# Editing an antibody Fv against a PqqD family protein

The target was a PqqD family protein from Ignicoccus.

Target sequence: MLRAEGEVIRVEGNKALLRKGKRKFEMGLGALLLWEAFKEGATVEEVRAQIIALTGMSRDEAERIVHEFVSIGMKSGLIVAPSP

Starting Fv, with heavy and light chains each numbered sequentially: VH: EVQLQESGPSLVKPSQTLSLTCSVTGDSIGIGFFSWIRKFPGNKLEYMGYIEEDGSPNYHPSLKSRISITRDTSKNQYYLQLNSVTTEDTATYYCASDNLRVWGAGTTVTVSS VL: DIVLTQSPATLSVTPGDSVSLSCRASQSVGFVLHWYQQKSHESPRLLIKYLLFRASGIPSRFSGSGSGTDFTLSINSVETEDFGMYFCQQRLSAPWTFGGGTKLEIK

Co-folded model of the target and the binder:
């Protein structure tokens, strides 16, 4: 189970501004959608299913996109694994 | 948890300035942004504006000439001033934070002679 | 300004019914569309953020759908606590605007 951390400051045009503590981030609306899908906690499988249902993309495309987003998010701290 | 409460007069005369305070408890409010929203008779909602964490305000264009949103971080308070009010400013006023996830209880302000 | 038109203005139902509330935008708002509930004598309460995502503590009988300009809030098996006003809001383009609301009332 993974969880998104941080807050959305606002959406400007085709991008979103987020913060976590004093750090600020800019992301596209697609990434914002993925981030929000994890906000209350979710598995990669659950988010992949939501993305397929929303967009109609293939399972392989959804898996690649979600894994890439999670990898980047965990490195930046916007996506976290649960504490013990 | 974060809680918000509006306070100020319930009756204001036309041409006067409406001044409201939003008191915040449960966390420091120096991070994020804080909004004022009002609800008119007839259930119409209007987003009035917000103040950013650096103190920069942003206002609805129709209100820009008469609105001021400010804060005092040492008191954990945000403020609304609306100048030159008319009876059309009669509404319930709400403060809110966290992209409108957390709302105050609201305070009803009547503008009347 | 982006105008959000909600319909119907009033929806009268019996508890246990399933209902859909409509919000139509005058121009595309993408998925940056939120839903709020306001019961009598209460503050608005965030239900659904970004088209799809229930806010914390919101029952699963609430769901959002749609795209671009046409949006729907669905309530499966309405409960007595669900009666009140429902508003949509867009936050893609300033000034951020609300719809006119739909009143959900007991039949």
């Amino acid at each position: 189970m993974l969880r998104a951390e941080g807050e959305v400051i606002r959406v400007e045009g085709n991008k979103a501004l987020l913060r976590k503590g004093k750090r600020k981030f800019e992301m596209g609306l697609g990434a914002l959608l993925l981030w929000e899908a994890f906000k209350e906690g979710a598995t990669v499988e659950e988010v992949r299913a939501q993305i397929i249902a929303l967009t109609g993309m293939s399972r392989d495309e959804a898996e690649r996109i979600v894994h890439e987003f999670v990898s980047i998010g965990m490195k930046s701290g916007l996506i976290v694994a649960p504490s013990p | 948890e974060v809680q918000l409460q509006e306070s100020g007069p319930s009756l204001v005369k036309p041409s006067q300035t409406l001044s409201l305070t939003c008191s915040v408890t449960g966390d420091s409010i120096g991070i994020g942004f804080f909004s004022w929203i009002r609800k008119f008779p007839g259930n119409k909602l209007e987003y009035m504006g917000y103040i950013e964490e650096d103190g920069s305000p942003n206002y609805h264009p129709s209100l820009k000439s008469r609105i001021s949103i400010t804060r005092d971080t040492s008191k954990n308070q945000y403020y609304l001033q609306l100048n030159s009010v008319t009876t059309e400013d009669t509404a319930t006023y709400y403060c809110a934070s966290d992209n409108l996830r957390v709302w105050g209880a609201g305070t009803t302000v009547t503008v009347s002679s | 300004d982006i105008v959000l038109t909600q319909s119907p203005a009033t929806l009268s139902v019996t508890p246990g019914d399933s209902v859909s509330l409509s919000c139509r935008a005058s121009q595309s708002v993408g998925f940056v569309l939120h839903w709020y509930q306001q019961k009598s004598h209460e503050s608005p309460r965030l239900l659904i953020k970004y088209l799809l995502f229930r806010a914390s503590g919101i029952p699963s009988r609430f769901s959002g759908s749609g795209s671009g300009t046409d949006f729907t809030l669905s309530i499966n098996s309405v409960e007595t606590e669900d009666f009140g006003m429902y508003f949509c809001q867009q936050r893609l383009s300033a000034p951020w605007t609300f719809g006119g609301g739909t009143k959900l009332e007991i039949k």

Every structure and outcome here reflects a prediction model's reading of the interface, and none was measured in a lab.

## Heavy Glu52 to Asp, Glu53 to Ile; light Tyr50 to Val, Ser56 to Tyr

These four edits together: a much worse binder, by prediction. In the starting design, heavy Glu52 formed a salt bridge with target Arg10, and light Tyr50 lay against target Leu32 and Glu36. The other two positions only grazed the target. The variant could not be placed reliably, so its contacts were unknown, though valine would be expected to cover less surface than tyrosine. The starting design remained the current lead.

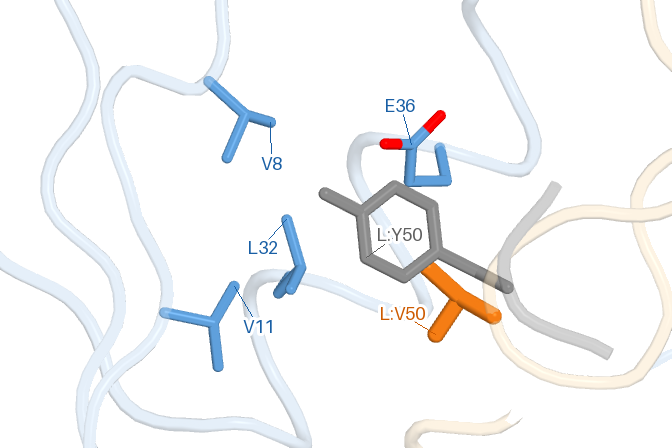
Light Tyr50 to Val near target Leu32 and Glu36, with the old side chain gray, the new one orange and target residues blue. Only one of the repeated predictions is pictured each time, with dashes for its possible hydrogen bonds; some don't hold up in repeat predictions, and the text doesn't count them.

## Light Tyr50 to Phe, Arg54 to Lys

Versus the current lead, this variant was predicted to be the weaker binder. Both edits were conservative: light position 50 kept its ring but lost its hydroxyl, and position 54, which had brushed target Glu40, kept its charge. Even so, no trustworthy pose emerged. The hydroxyl may matter beside target Glu36, but its effect was not isolated. Neither edit was kept.

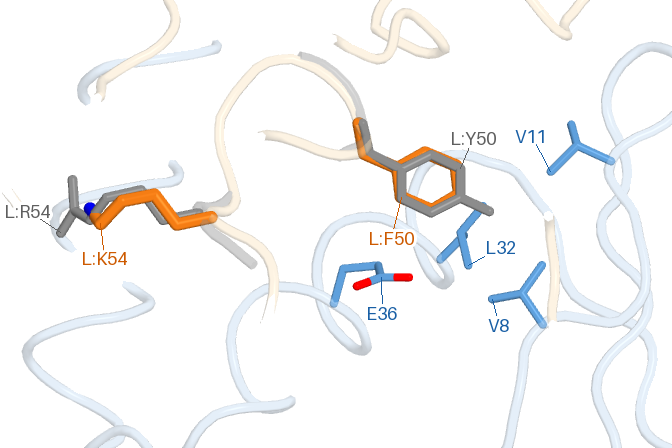
Light Tyr50 to Phe and Arg54 to Lys, with target Val8, Val11, Leu32 and Glu36.

## Heavy Tyr50 to Asp; light Phe53 to Ile, Arg54 to Ser

What these edits did to predicted binding was weaken it. Light Phe53, in CDR-L2, had rested on target Leu33, Glu36 and Ala37, while heavy Tyr50 and light Arg54 made only glancing contacts. The variant's placement was uncertain. Isoleucine may cover that helical surface less well than a flat ring. The current lead stood.

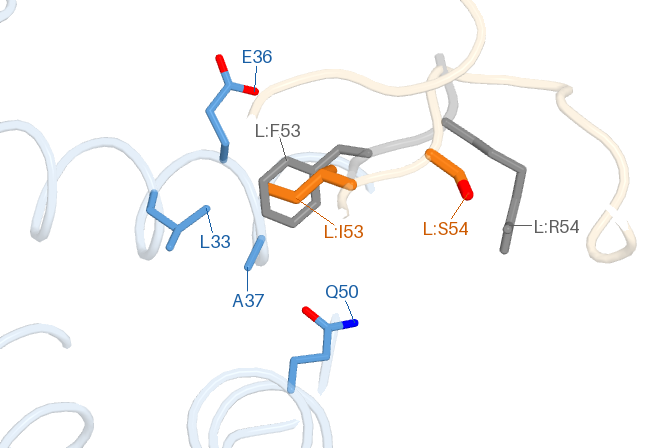
Light Phe53 to Ile and Arg54 to Ser, with target Leu33, Glu36, Ala37 and Gln50.

## Light Val32 to Ile, Lys49 to Leu, Tyr50 to Asn, Ser56 to Ala

The four edits combined: a far worse binder in the model. Light Val32 had contacted target Val11, and framework residue light Lys49 had formed a salt bridge with target Glu36. Leucine cannot pair with that acid, and asparagine lacks the broad ring of light Tyr50. Both losses were plausible causes, although the pose was too uncertain to check. The variant was dropped.

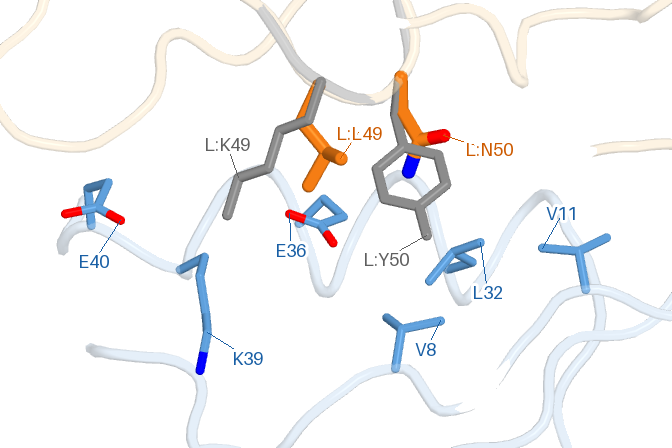
Light Tyr50 to Asn and Lys49 to Leu, laid onto the earlier design's pose, near target Leu32, Glu36 and Lys39.

## Heavy Ile31 to Leu, Glu53 to Met; light Phe31 to Tyr, Phe53 to Val

Against the current lead, this variant was computed to be much the weaker binder. Heavy Ile31 had leaned on target Arg19, and light Phe31 on target Leu29, Leu32 and Leu33. The edits brought a polar hydroxyl to that leucine patch and removed the neighboring ring of light Phe53. Either might have hurt, but no dependable pose was available to tell. None was retained.

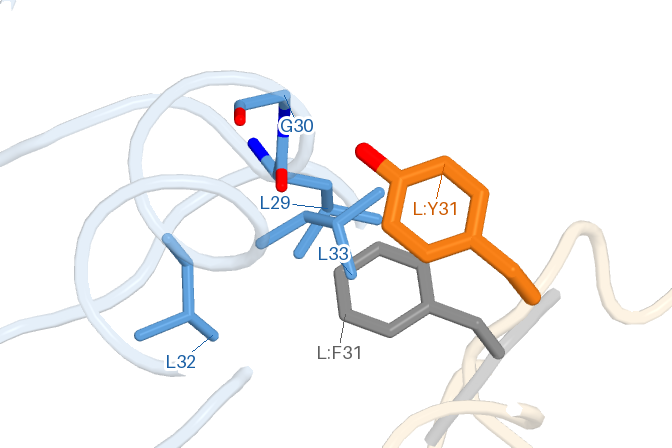
Light Phe31 to Tyr beside target Leu29, Gly30, Leu32 and Leu33.

## Heavy Tyr50 to Asp, Asn99 to Asp; light Phe31 to Ala, Leu92 to Arg

What this set did to modelled binding was leave it about as it was. The pose shifted. Heavy Asp50 gained a salt bridge with target Arg10, while heavy Asp99 lost the hydrogen bond that asparagine had made to the backbone of target Val8. Light Ala31 left the leucine patch for target Leu54, light Val32 slipped off target Val11, and light Arg92 remained peripheral. Gains and losses apparently balanced, and the current lead was unchanged.

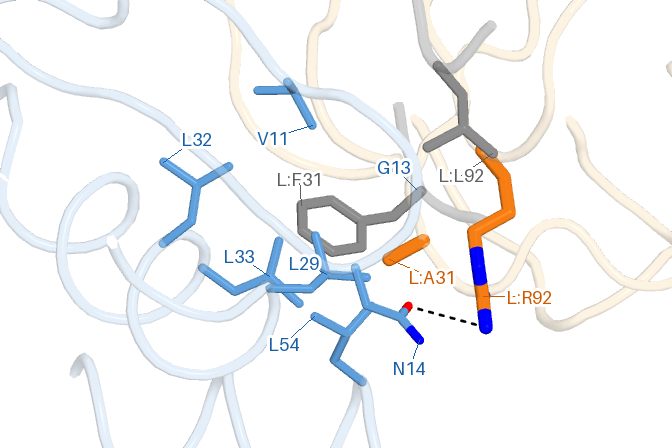
Light Phe31 to Ala and Leu92 to Arg, with target Gly13, Asn14, Leu29, Leu32, Leu33 and Leu54.

## Light Ser93 to Asp, Trp96 to Tyr

These two CDR-L3 edits: a better binder, as predicted by the model. Light Trp96 had pressed against target Arg10, whereas tyrosine only skimmed Arg10 and Val11. Light position 93 had no consistent contact before or after, and light Phe31 lost its contact with target Leu32. The contacts did not explain the gain. Both edits were carried forward as the current lead.

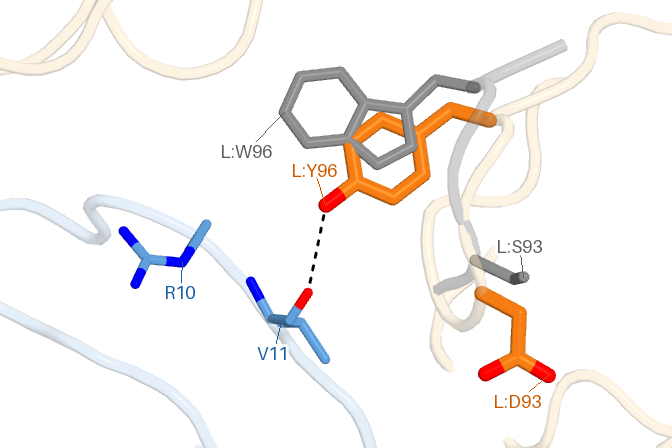
Light Trp96 to Tyr and Ser93 to Asp, with target Arg10 and Val11.

## Heavy Ile31 to Thr; light Tyr50 to His, Leu51 to Gly, Leu92 to Ile

Compared with the current lead, this variant was expected to be the weaker binder by a wide margin. Heavy Ile31 had met target Arg19, and light Tyr50 target Leu32 and Glu36; both became smaller and more polar. Light Leu51 had no stable contact, though glycine there could loosen CDR-L2. As with every earlier replacement of light Tyr50, the pose was unresolved, but other edits always came with it. The variant was set aside.

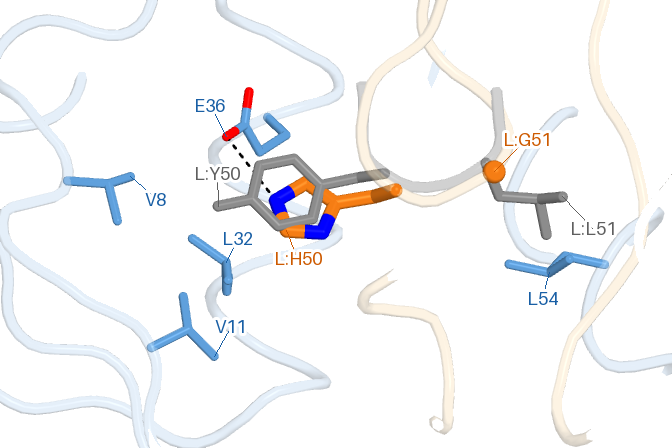
Light Tyr50 to His and Leu51 to Gly, with target Leu32, Glu36 and Leu54.

## Light Val32 to Phe, Ser56 to Thr

The predicted effect of this pair on binding was to weaken it greatly. Light Val32 had been just in reach of target Val11, and light Ser56 of target Glu40. A bulky ring at position 32 may have crowded the interface, though without a reliable pose this remained a guess. The current lead stayed.

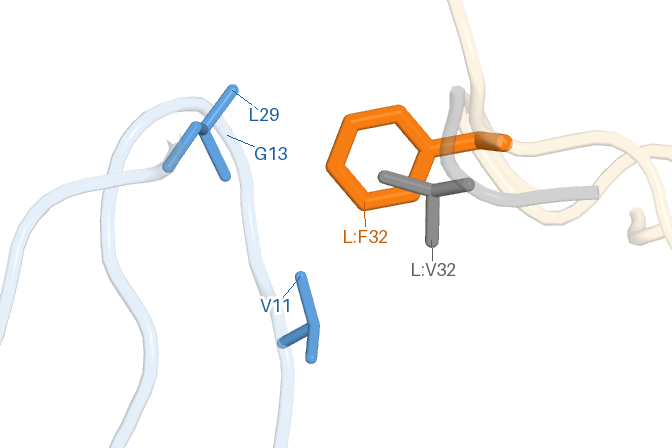
Light Val32 to Phe near target Val11, Gly13 and Leu29.

## Heavy Gly30 to Ser, Gly32 to Asp, Phe33 to Leu; light Gly30 to Ser

These four CDR1 edits: a far better binder, by prediction. The heavy glycines had offered the target little. Now heavy Asp32 formed a salt bridge with target Arg19 and nestled against Ile9, and heavy Ser30 hydrogen-bonded to the same arginine. Heavy Leu33 met target Arg10, where phenylalanine had met Ile9, and heavy Ile31 let go of Arg19. Light Ser30 grazed target Leu29, and light Phe31 regained Leu32.

Giving Arg19 charged and polar partners was a likely source of the gain, and replacing glycines may also have steadied the loops. No edit was tested alone. All four entered the current lead.

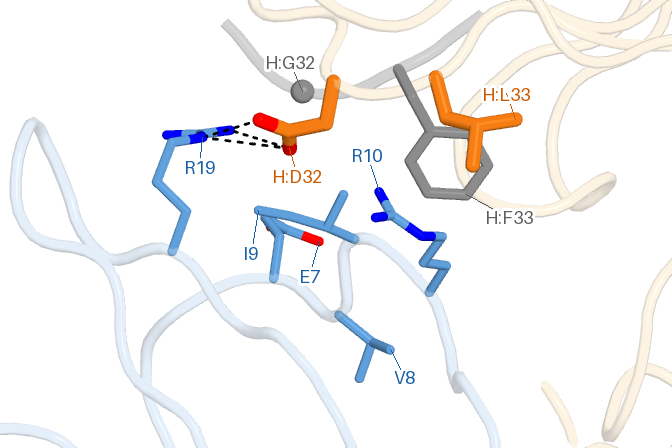
Heavy Gly32 to Asp and Phe33 to Leu, with target Ile9, Arg10 and Arg19.

## Heavy Leu100 to Pro; light Leu52 to Val, Leu92 to Tyr

Versus the current lead, this variant was modelled as the stronger binder. Light Leu92 had only skirted the target, but tyrosine lay against target Gly13 and Leu29 and hydrogen-bonded to Asn14. A ring with a polar tip plausibly suited this meeting of loop and helix. Light Val52 kept the contact with target Leu54.

Heavy Pro100 made no lasting contact but may have reshaped CDR-H3: heavy Asn99 now reached target Glu7, and heavy Asp98 no longer sat close to that like charge. The three edits were adopted together.

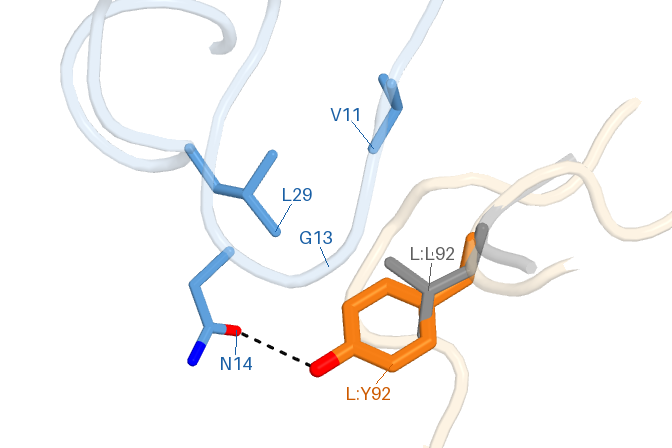
Light Leu92 to Tyr with target Val11, Gly13, Asn14 and Leu29.

## Heavy Glu52 to Lys; light Ser30 to Lys

What the two lysines did to computed binding was weaken it sharply. At heavy position 52, the salt bridge with target Arg10 gave way to two neighboring positive charges, the likeliest cause. Light Lys30 merely brushed target Asn14. Heavy Glu53 picked up salt bridges with target Arg10 and Lys24, but heavy Asp32, light Phe31 and light Val32 all lost nonpolar contacts. Both edits were discarded.

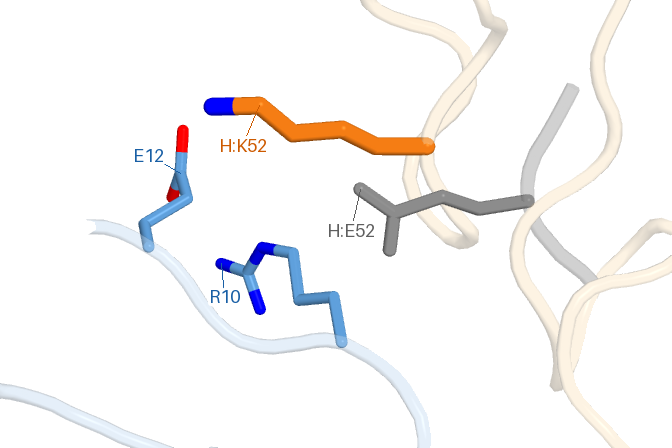
Heavy Glu52 to Lys near target Arg10 and Glu12.

## Heavy Asp98 to Glu; light Arg91 to Gln

This pair of edits: a worse binder in the prediction. Heavy position 98 stayed at the fringe of target Ile9, now also skimming Val8, and light position 91 stayed at the fringe of target Val11. Light Tyr92 even gained a main-chain hydrogen bond with target Gly13. These contacts did not account for the decline, and the current lead was retained.

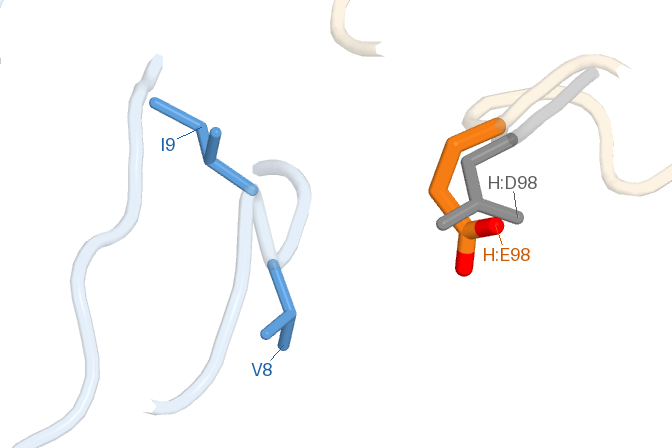
Heavy Asp98 to Glu beside target Val8 and Ile9.

## Heavy Ser30 to Val, Glu52 to Asp

Relative to the current lead, this variant was predicted to be about an equally good binder. The shorter acid at heavy position 52 still bridged to target Arg10, suggesting that charge mattered more than length. Heavy Ser30 by now only grazed target Arg19, and valine did likewise. A new salt bridge between heavy Asp54 and target Lys24 brought no net gain. The edits were not carried forward.

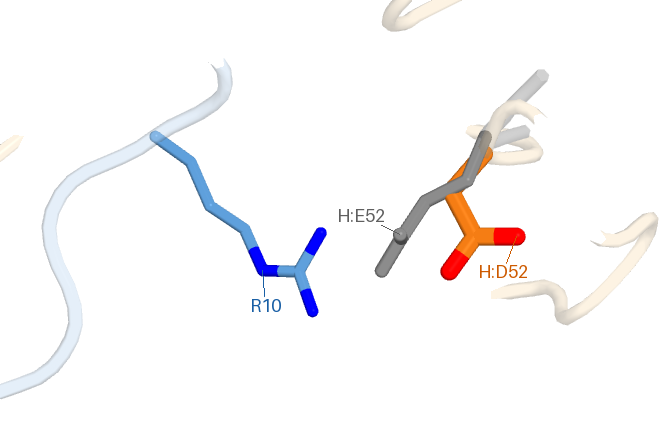
Heavy Glu52 to Asp with target Arg10.

## Heavy Asn99 to Asp, Pro100 to Leu; light Phe31 to Ile, Arg91 to Gln

What these edits did to expected binding was weaken it severely. Heavy Asp99 lost both the contact with target Glu7 and the hydrogen bond to the Val8 backbone. Light Ile31 held target Leu29 and Leu33 but missed Leu32, and light Tyr92 came off Leu29. Heavy Leu100 and light Gln91 added no firm contact. A new salt bridge from heavy Arg101 to target Glu7 evidently did not compensate, and the variant was rejected.

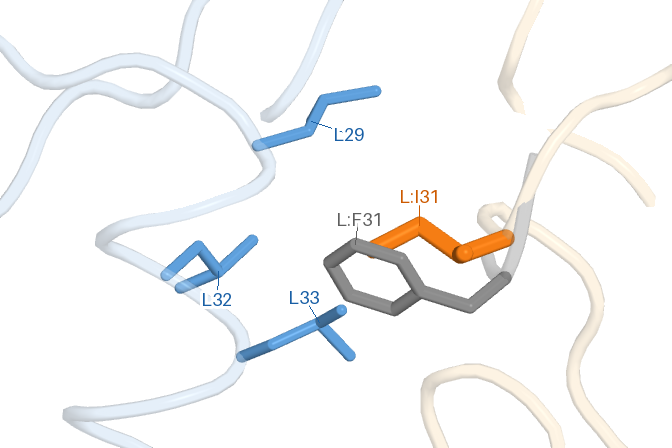
Light Phe31 to Ile with target Leu29, Leu32 and Leu33.

## Heavy Asn99 to Lys; light Ser30 to Ile

The two edits together: a much worse binder, as modelled. Heavy Lys99 still lay along target Glu7, but it gave up the hydrogen bond to the Val8 backbone and put a positive charge near target Arg19. Those costs probably outweighed the closer fit of light Ile30 against target Leu29. The current lead held.

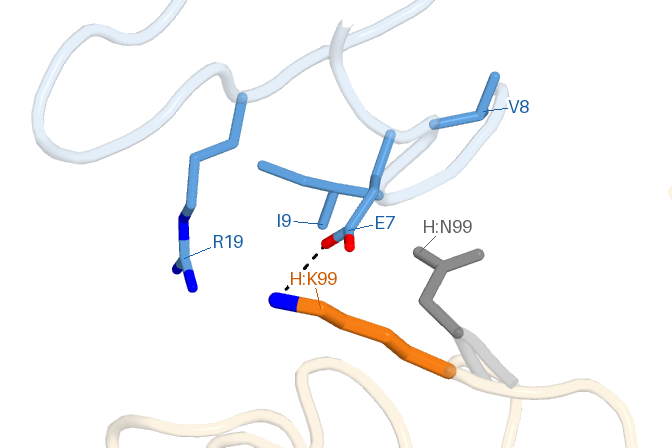
Heavy Asn99 to Lys with target Glu7, Val8, Ile9 and Arg19.

## Heavy Asn99 to Gly; light Ser30 to Gln, Val52 to Ala, Arg91 to Gln

Versus the current lead, this variant was computed to be the weaker binder. Heavy Gly99, with no side chain, lost its hold on target Glu7 and Val8. Light Gln30 gained a hydrogen bond to target Asn14 and contact with Leu29, and light Ala52 still reached target Leu54. Losing the asparagine may have been the cause, but light Gln91, still marginal, was also present in two earlier weaker variants. None of the edits was kept.

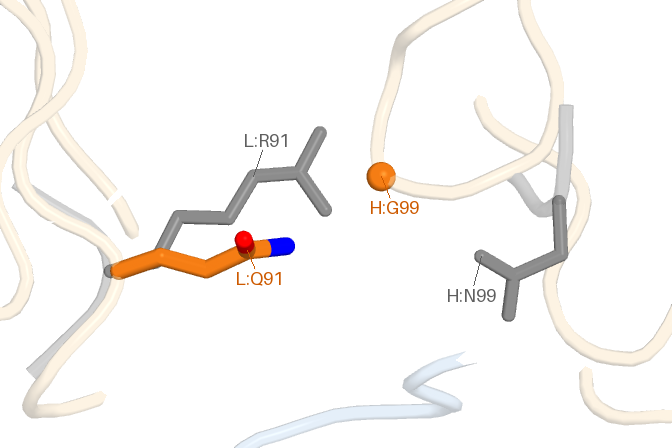
Heavy Asn99 to Gly and light Arg91 to Gln, with the old binder laid onto the new pose and no target residue close enough to draw.

## Heavy Leu33 to Asp, Asp98 to Phe; light Tyr92 to Gln, Tyr96 to Phe

The predicted effect of these edits on binding was to weaken it greatly. Heavy Asp33 traded leucine's contact with target Ile9 for a salt bridge with Arg10, while heavy Phe98 settled on Val8 and Ile9. Light Gln92 made a main-chain hydrogen bond to target Gly13 but lost tyrosine's contacts with Leu29 and Asn14. Light Phe96 had no regular contact, and light Phe31 lost target Leu32. The new interactions seemingly could not replace the old, and the current lead remained.

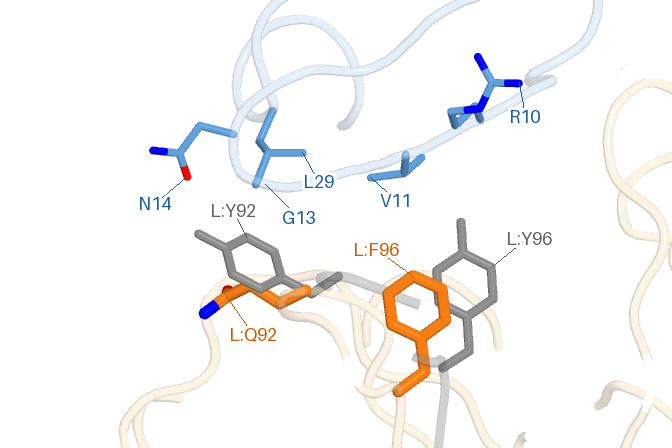
Light Tyr92 to Gln and Tyr96 to Phe, with target Arg10, Val11, Gly13, Asn14 and Leu29.

## The final design

The best design overall was the variant that introduced heavy Pro100 and light Val52 and Tyr92. It also carried heavy Ser30, Asp32 and Leu33, and light Ser30, Asp93 and Tyr96. It was predicted to bind far better than the start, with a confidently modelled interface.

Final sequence: VH: EVQLQESGPSLVKPSQTLSLTCSVTGDSISIDLFSWIRKFPGNKLEYMGYIEEDGSPNYHPSLKSRISITRDTSKNQYYLQLNSVTTEDTATYYCASDNPRVWGAGTTVTVSS VL: DIVLTQSPATLSVTPGDSVSLSCRASQSVSFVLHWYQQKSHESPRLLIKYLVFRASGIPSRFSGSGSGTDFTLSINSVETEDFGMYFCQQRYDAPYTFGGGTKLEIK

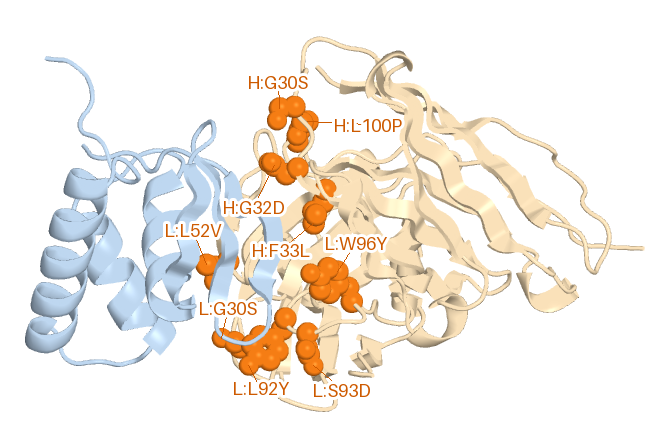
The whole final complex, with the target pale blue, the binder pale orange and side chains that differ from the start as orange spheres.

## What this target wants from a binder

Because edits came in groups, preferences at single positions are inferences. On the target's strands, the predictions favored acids facing the arginines: heavy Asp32 at Arg19, and Glu or Asp at heavy position 52 for Arg10. They also favored heavy Asn99 bonding to the target's Val8 backbone, with heavy Leu33 on target Ile9 and a compact light Val32 on target Val11.

On the helices, they favored aromatic rings: light Phe31 over target Leu29, Leu32 and Leu33, and light Tyr50 and Phe53 around target Glu36, whose charge light Lys49 matched. Light Tyr92 supplied both a ring for target Leu29 and a hydrogen bond to Asn14.

The predictions disfavored positive charge near target Arg10 or Arg19, replacing light Tyr50 or Phe53, and probably extra bulk at light position 32. Variants that added salt bridges while giving up established packing or the Val8 hydrogen bond were predicted to bind no better, and usually worse.